Editing a minibinder against a bacterial N-acetyltransferase

Target, a bacterial N-acetyltransferase: MGDVLAKHKKVELIIGKHVDLREVELSDAEFILSLRTDELKSKFLHKTENDLQKQIEYLKNYKTLDNEYYFIIENKKGNPLGTVRLYNLKENQCTGGSWIMKSGSTVQEVIEGDLLLQHFVFNILNLENNYFDVRKGNNKVIKFHKMKGAKEINQDEKNFYFVLNKRDFEKSKDFFSNLL

Starting binder: MKLIEILRYMAERFEDDDDFLSAEEMKEFMKKELKKYEDESKDEKKYKFAKGKLESIFDDDEFKKASPAERHKQLSEKLLDAADFLEWLNDDN

The two are predicted to dock like this:
Amino acid sequence: MGDVLAKHKKVELIIGKHVDLREVELSDAEFILSLRTDELKSKFLHKTENDLQKQIEYLKNYKTLDNEYYFIIENKKGNPLGTVRLYNLKENQCTGGSWIMKSGSTVQEVIEGDLLLQHFVFNILNLENNYFDVRKGNNKVIKFHKMKGAKEINQDEKNFYFVLNKRDFEKSKDFFSNLL
Amino acid sequence: MKLIEILRYMAERFEDDDDFLSAEEMKEFMKKELKKYEDESKDEKKYKFAKGKLESIFDDDEFKKASPAERHKQLSEKLLDAADFLEWLNDDN
Repeated sequence: MGDVLAKHKKVELIIGKHVDLREVELSDAEFILSLRTDELKSKFLHKTENDLQKQIEYLKNYKTLDNEYYFIIENKKGNPLGTVRLYNLKENQCTGGSWIMKSGSTVQEVIEGDLLLQHFVFNILNLENNYFDVRKGNNKVIKFHKMKGAKEINQDEKNFYFVLNKRDFEKSKDFFSNLL
Repeated sequence: MKLIEILRYMAERFEDDDDFLSAEEMKEFMKKELKKYEDESKDEKKYKFAKGKLESIFDDDEFKKASPAERHKQLSEKLLDAADFLEWLNDDN
């Protein structure tokens, strides 16, 4: 039963000007839970369980997977600011989710966190398409994704669904990087 | 005049359906208005962002194929989006 466990591929620190992305550790469970609990007030973001035990078990399971990536977004002092996740990795595509930034993060930190994730998707993993959703009503984030070249492909009662392809991201990334 | 105000002014100008400009005329009008801001601005990063991002629409195939009325609507929307994004970036958060 346990003689073939999937080994998770370690990801090196992804360095930005305002933030860094690092892979989650088990010790991040309390931060992640605290962050998700703050988002529960909107009740549209994700699973709503306030249970440290379940968060720890989720991270233990994540460490056994080879088809997902889960990041902490840190400021340059190493303090955690948020999370972002990739899943459903396939030959040329993935799905992004769980992009949550704590209150008080600067707009530059929020924006660069996403840009670093897209860099990881398109330039490090060399995928062609990143699928993701955004809560309806999050208009500033929706506009930001569209300005990056993301295309709306679907919606439901809670979310808009987007795809960002590598070519469109490459056309726009320098405008945002130079702005930051 | 602030960059955000100029962007919104141009968006208002393009919302009027009475007198459609060609794509070339739209681009030249936009360059002219943005240059007035450049001459007095200290915020070169935001100016270069707005100018570069907005001018790139004129190379977009879907924009080129659109009717004159639709091009006016699309450019007006892009100008407002840029203004809103720069306003968000100026937030002290």

Every structure and binding outcome here is computed, and none is measured.

Q: Briefly, what do methionine in place of Phe85, asparagine in place of Leu89 and serine in place of Asp91 do to predicted binding?

A: They impair it greatly, leaving no reliable pose. All sit on binder helix 5, where Phe85 fills a greasy target patch around Ile111, Phe144 and Met147, Leu89 touches target Leu179, and Asp91 pairs with target Lys140. Packing and charge pairing may both suffer. The starting design remains the parent, the best so far.

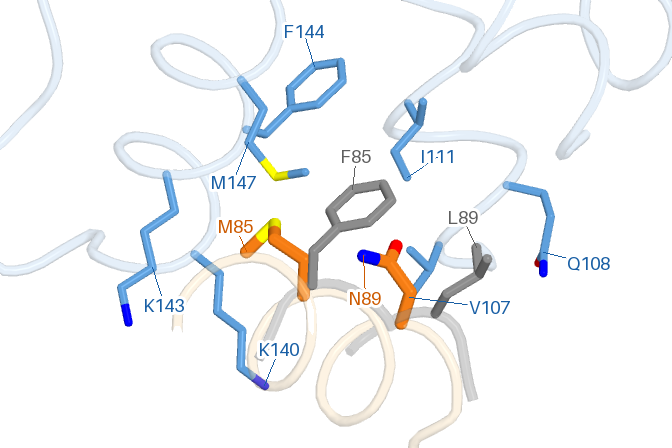
Asn89 and Met85 laid onto the parent's pose near target Ile111, Phe144 and Met147, with old side chains gray, new ones orange and target residues blue. The close-ups each come from a single predicted structure, whose polar contacts are dashed; the discussion ignores those that don't recur across predictions.

Q: Is affinity likely to rise or fall with isoleucine in place of Phe49, asparagine in place of Asp81 and glutamate in place of Trp88?

A: It is predicted to fall sharply, with no dependable complex. Phe49, on helix 3, meets target Phe175 and Leu179, and Asp81 pairs with target Lys143. Trp88 covers target Val107, Val110 and Ile111, where burying a charge could be costly.

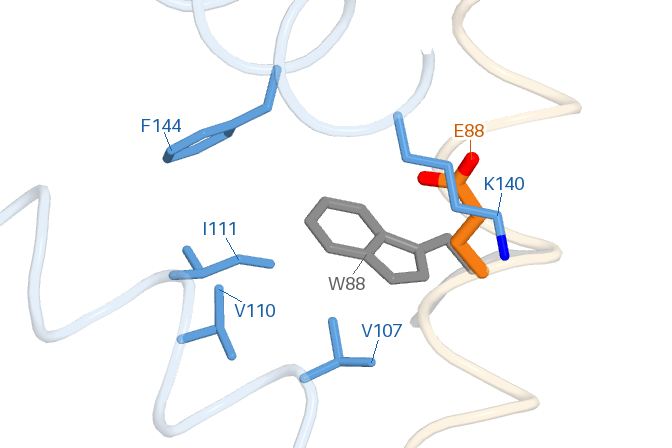
Glu88 laid onto the parent's pose near target Val107, Val110 and Ile111.

Q: With arginine in place of Lys46, glutamate in place of Asp84 and isoleucine in place of Leu89, would the complex be more or less stable?

A: Much less stable, the prediction says, and the pose is uncertain. Lys46 only grazes the target, Asp84 pairs with target Lys143, and Leu89 rests on target Gln108 and Leu179. Each edit keeps its chemical class, so reach or shape may matter.

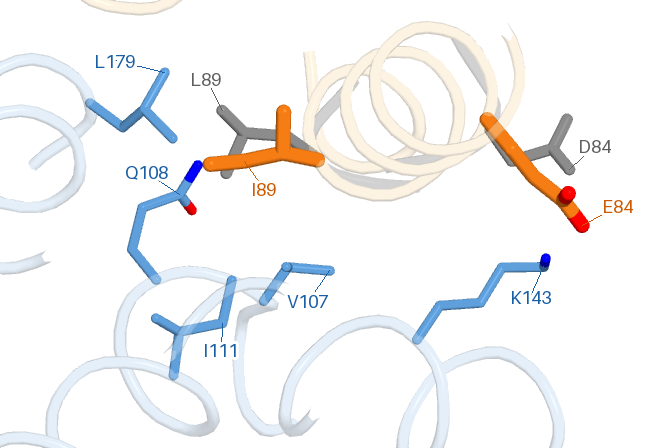
Ile89 and Glu84 with target Gln108, Lys143 and Leu179.

Q: How does predicted binding respond to leucine in place of Lys51, phenylalanine in place of Trp88 and glutamine in place of Asn93?

A: It worsens greatly, with no trustworthy pose. Binder residues 51 and 93 have little or no target contact, so suspicion falls on the smaller ring at 88, though that edit is not tested alone.

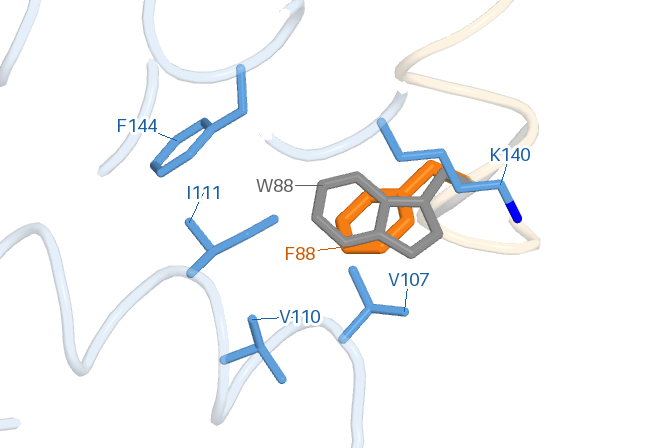
Phe88 laid onto the parent's pose near target Val107, Ile111 and Phe144.

Q: Is the binder likely to gain or lose affinity with leucine in place of Phe49, tryptophan in place of Lys78 and asparagine in place of Asp81?

A: It is predicted to gain, and this variant becomes the parent. Lys78, on helix 5, has no lasting contact, whereas Trp78 lies against target Met147 and Phe175, nonpolar partners well suited to a broad ring. Leu49 keeps target Phe175 and Leu179, gives up Met147 and Phe176, and adds Asn178. Asn81 loses the salt bridge to target Lys143 but still touches it and reaches Met147. Binder Asp60 also pairs with target Lys171. The edits share the credit.

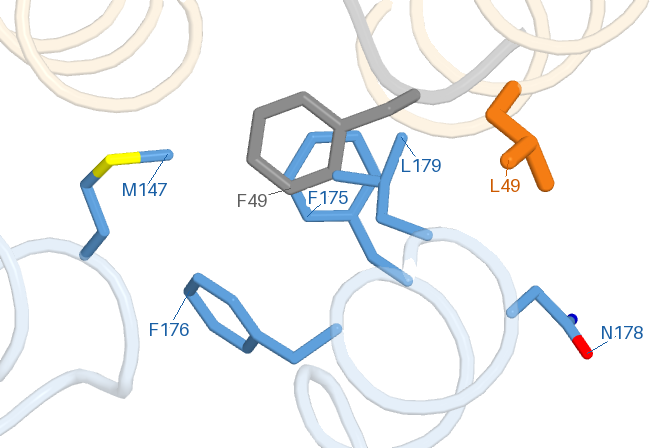
Leu49 with target Phe175, Asn178 and Leu179.

Q: Would glutamate in place of Lys45, lysine in place of Leu49 and tryptophan in place of Leu86 make the complex more or less stable?

A: Far less stable in the model, which finds no convincing pose. Lys45 only brushes target Asn178, but Leu49 and Leu86 both lean on target Leu179. A charge at 49 and extra bulk at 86 may spoil that fit.

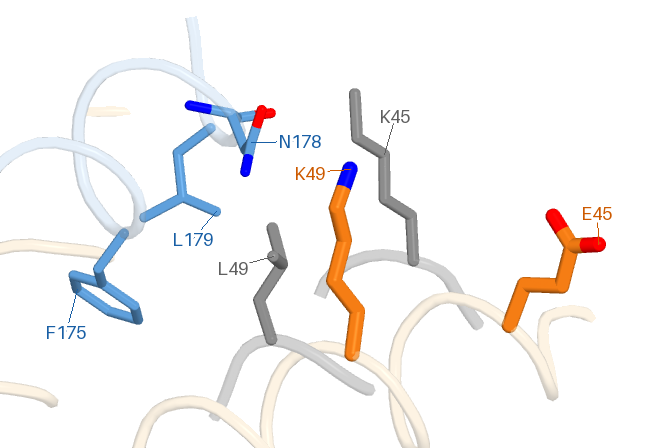
Lys49 and Glu45 laid onto the parent's pose near target Phe175, Asn178 and Leu179.

Q: In short, what is predicted for binding with lysine in place of Asp19, histidine in place of Lys46 and leucine in place of Phe85?

A: It improves, and all three carry forward. His46, on helix 3, reaches target Leu179, which the parent's lysine does not. Leu85 keeps target Met147, Phe176 and Leu179 while releasing Ile111 and Phe144, so this patch apparently needs no aromatic ring. Loop residue 19 stays clear of the target, and binder Glu62 gains a salt bridge to target Arg167.

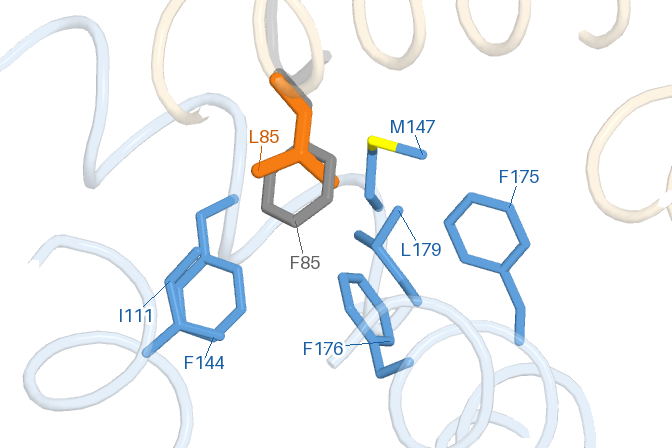
Leu85 with target Met147, Phe176 and Leu179.

Q: Is affinity likely to rise or fall with isoleucine in place of Leu49, arginine in place of Lys53 and histidine in place of Asn81?

A: Neither, as predicted affinity holds about level, and the parent stays. Ile49 keeps leucine's partners. Arg53, like lysine, lies on target Phe175 and hydrogen-bonds to the backbone of Lys171. His81 adds target Lys146 without evident benefit.

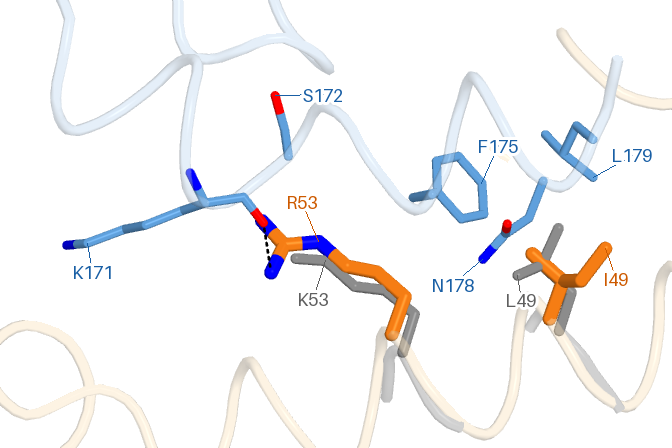
Ile49 and Arg53 with target Lys171, Phe175 and Leu179.

Q: If leucine went in place of Glu62, serine in place of Leu85 and arginine in place of Leu89, how stable would the complex be?

A: Much less stable by prediction, with no settled pose. Glu62, on helix 4, pairs with target Arg167 and Lys171, which leucine cannot do. The other edits put polar groups where leucines cover target Met147, Leu179 and Val107, probably a poor exchange.

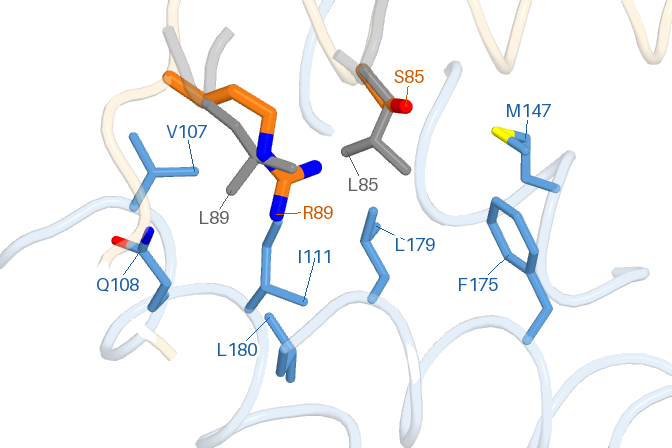
Arg89 and Ser85 laid onto the parent's pose near target Val107, Met147 and Leu179.

Q: What happens to predicted binding with asparagine in place of Lys53, tryptophan in place of Glu62 and threonine in place of Asp92?

A: It is badly impaired, and no reliable pose emerges. Asparagine may be too short to reach the backbone of target Lys171. Tryptophan cannot keep Glu62's salt bridges, and threonine may disturb Asp92's hydrogen bond to the backbone of target Val107.

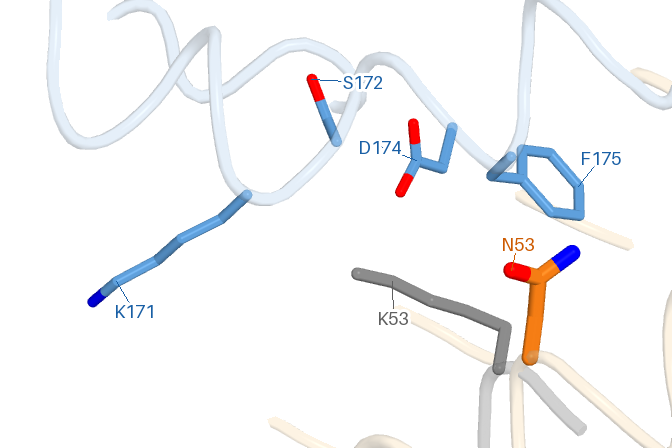
Asn53 with target Lys171 and Phe175.

Q: Is the binder likely to gain or lose affinity with aspartate in place of Lys36, leucine in place of Lys53 and phenylalanine in place of Trp88?

A: A large loss is predicted, with the pose in doubt. Lys36, on helix 2, lies outside the interface. Leucine cannot supply Lys53's side-chain hydrogen bond, and phenylalanine offers target Val107 and Ile111 a different shape from tryptophan. Either could be responsible.

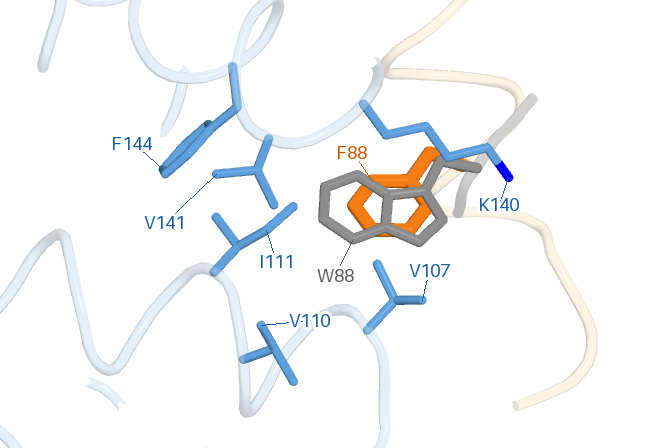
Phe88 with target Val107, Ile111 and Lys140.

Q: Would arginine in place of Asn81, isoleucine in place of Leu86 and methionine in place of Asp92 stabilize or destabilize the complex?

A: They are predicted to destabilize it greatly, and the binder shifts. Arg81 leaves target Lys143, perhaps repelled, and bonds to the backbone of Met147. Ile86 loses a faint contact, and Met92 loses the hydrogen bond to target Val107. Binder Leu49 slips off target Phe175, and the new contacts apparently do not compensate.

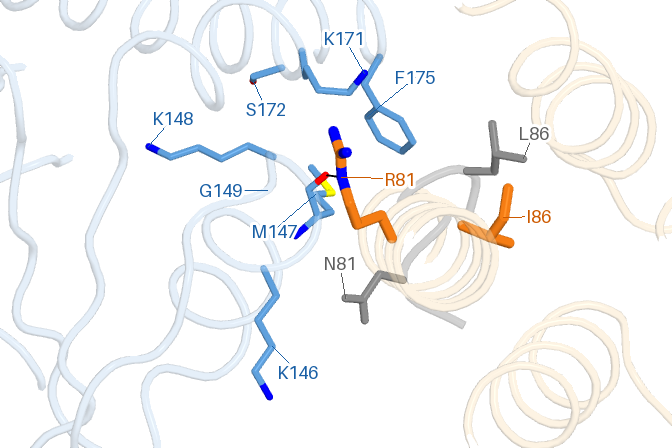
Arg81 and Ile86 with target Met147, Gly149 and Phe175.

Q: Briefly, how does predicted binding fare with alanine in place of Lys45, phenylalanine in place of Leu49 and isoleucine in place of Leu85?

A: Far worse, with no dependable pose. Alanine cannot keep Lys45's hydrogen bond to the backbone of target Asn178. Phe49 fits the starting design but might crowd this one, and isoleucine's early branch may sit poorly against target Met147 and Phe176.

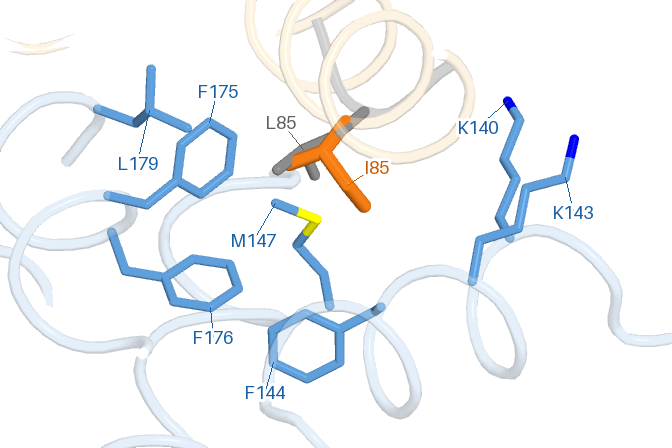
Ile85 with target Met147, Phe176 and Leu179.

Q: Is affinity likely to rise or fall with valine in place of Ala50, arginine in place of Lys73 and glutamine in place of Trp88?

A: It is predicted to rise, making this the parent. Val50, on helix 3, newly grazes target Phe175, while residue 73 touches the target in neither form. Gln88 keeps target Val107 and Lys140 but loses Ile111. The contacts do not explain the gain, though they show that position 88 can do without a ring.

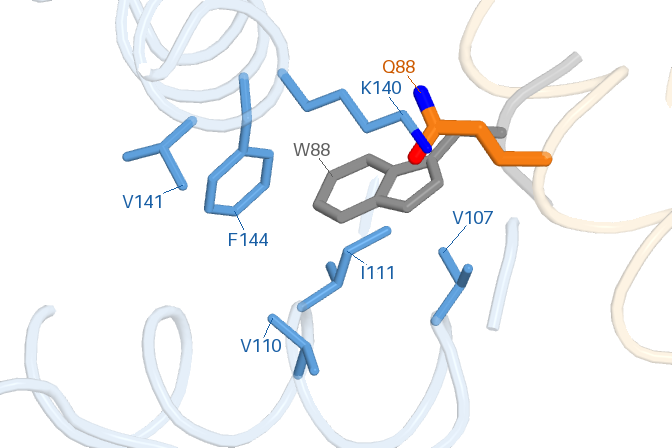
Gln88 with target Val107, Ile111 and Lys140.

Q: With tyrosine in place of Lys45, lysine in place of Ala82 and glutamate in place of Asp84, would the complex be more or less stable?

A: Far less stable as modelled, with no trustworthy pose. Tyrosine probably forfeits the bond to target Asn178. Lys82 brings bulk and charge beside target Met147, and Glu84 may change the pairing with target Lys143.

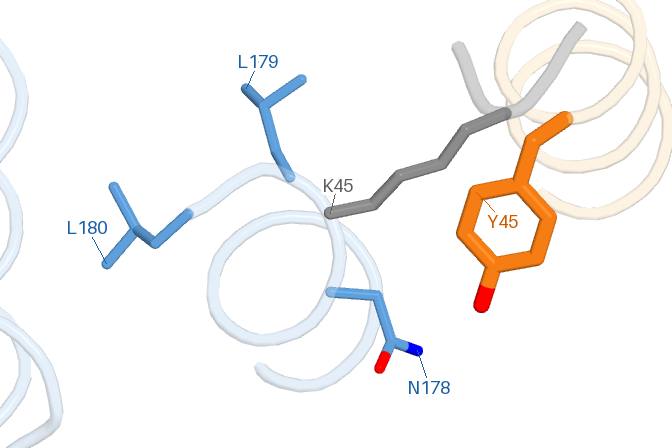
Tyr45 laid onto the parent's pose near target Asn178, Leu179 and Leu180.

The best design combines the edits from steps 5, 7 and 14. It has a confidently modelled interface and is predicted to bind far better than the start.

Final binder: MKLIEILRYMAERFEDDDKFLSAEEMKEFMKKELKKYEDESKDEKHYKLVKGKLESIFDDDEFKKASPAERHRQLSEWLLNAADLLEQLNDDN

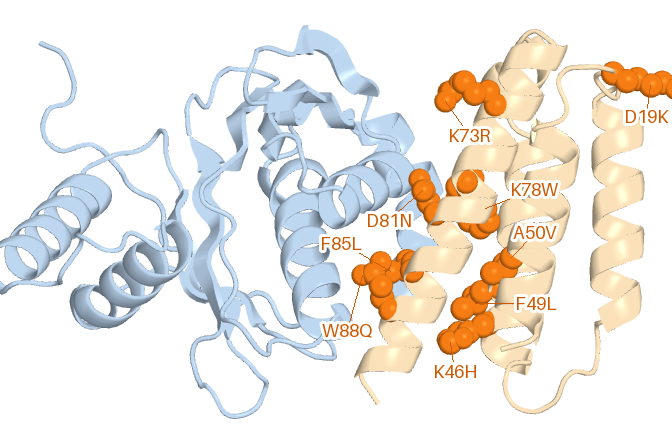
The final complex, target pale blue and binder pale orange, with side chains that differ from the start as orange spheres.

So what does this target want? The predictions favor nonpolar cover for its Met147, Phe175, Phe176, Leu179 and Val107, supplied by binder Trp78, Leu85, Leu89 and leucine or isoleucine at 49, with His46 alongside. Neutral asparagine or histidine suits binder position 81, and glutamine serves at 88.

Around that core, they favor binder acids facing the target's positive charges: Asp60 with Lys171, Glu62 with Arg167, Glu77 with Lys146 and Asp84 with Lys143. Binder Lys45, Asp92 and lysine or arginine at 53 add hydrogen bonds to the target backbone.

They disfavor charges at binder positions 49 and 89, arginine at 81 and loss of those backbone bonds. Even mild edits, such as glutamate at 84, isoleucine at 85 or 89 and phenylalanine at 88, appear only in much poorer designs. Since every step combines edits, each preference is an inference.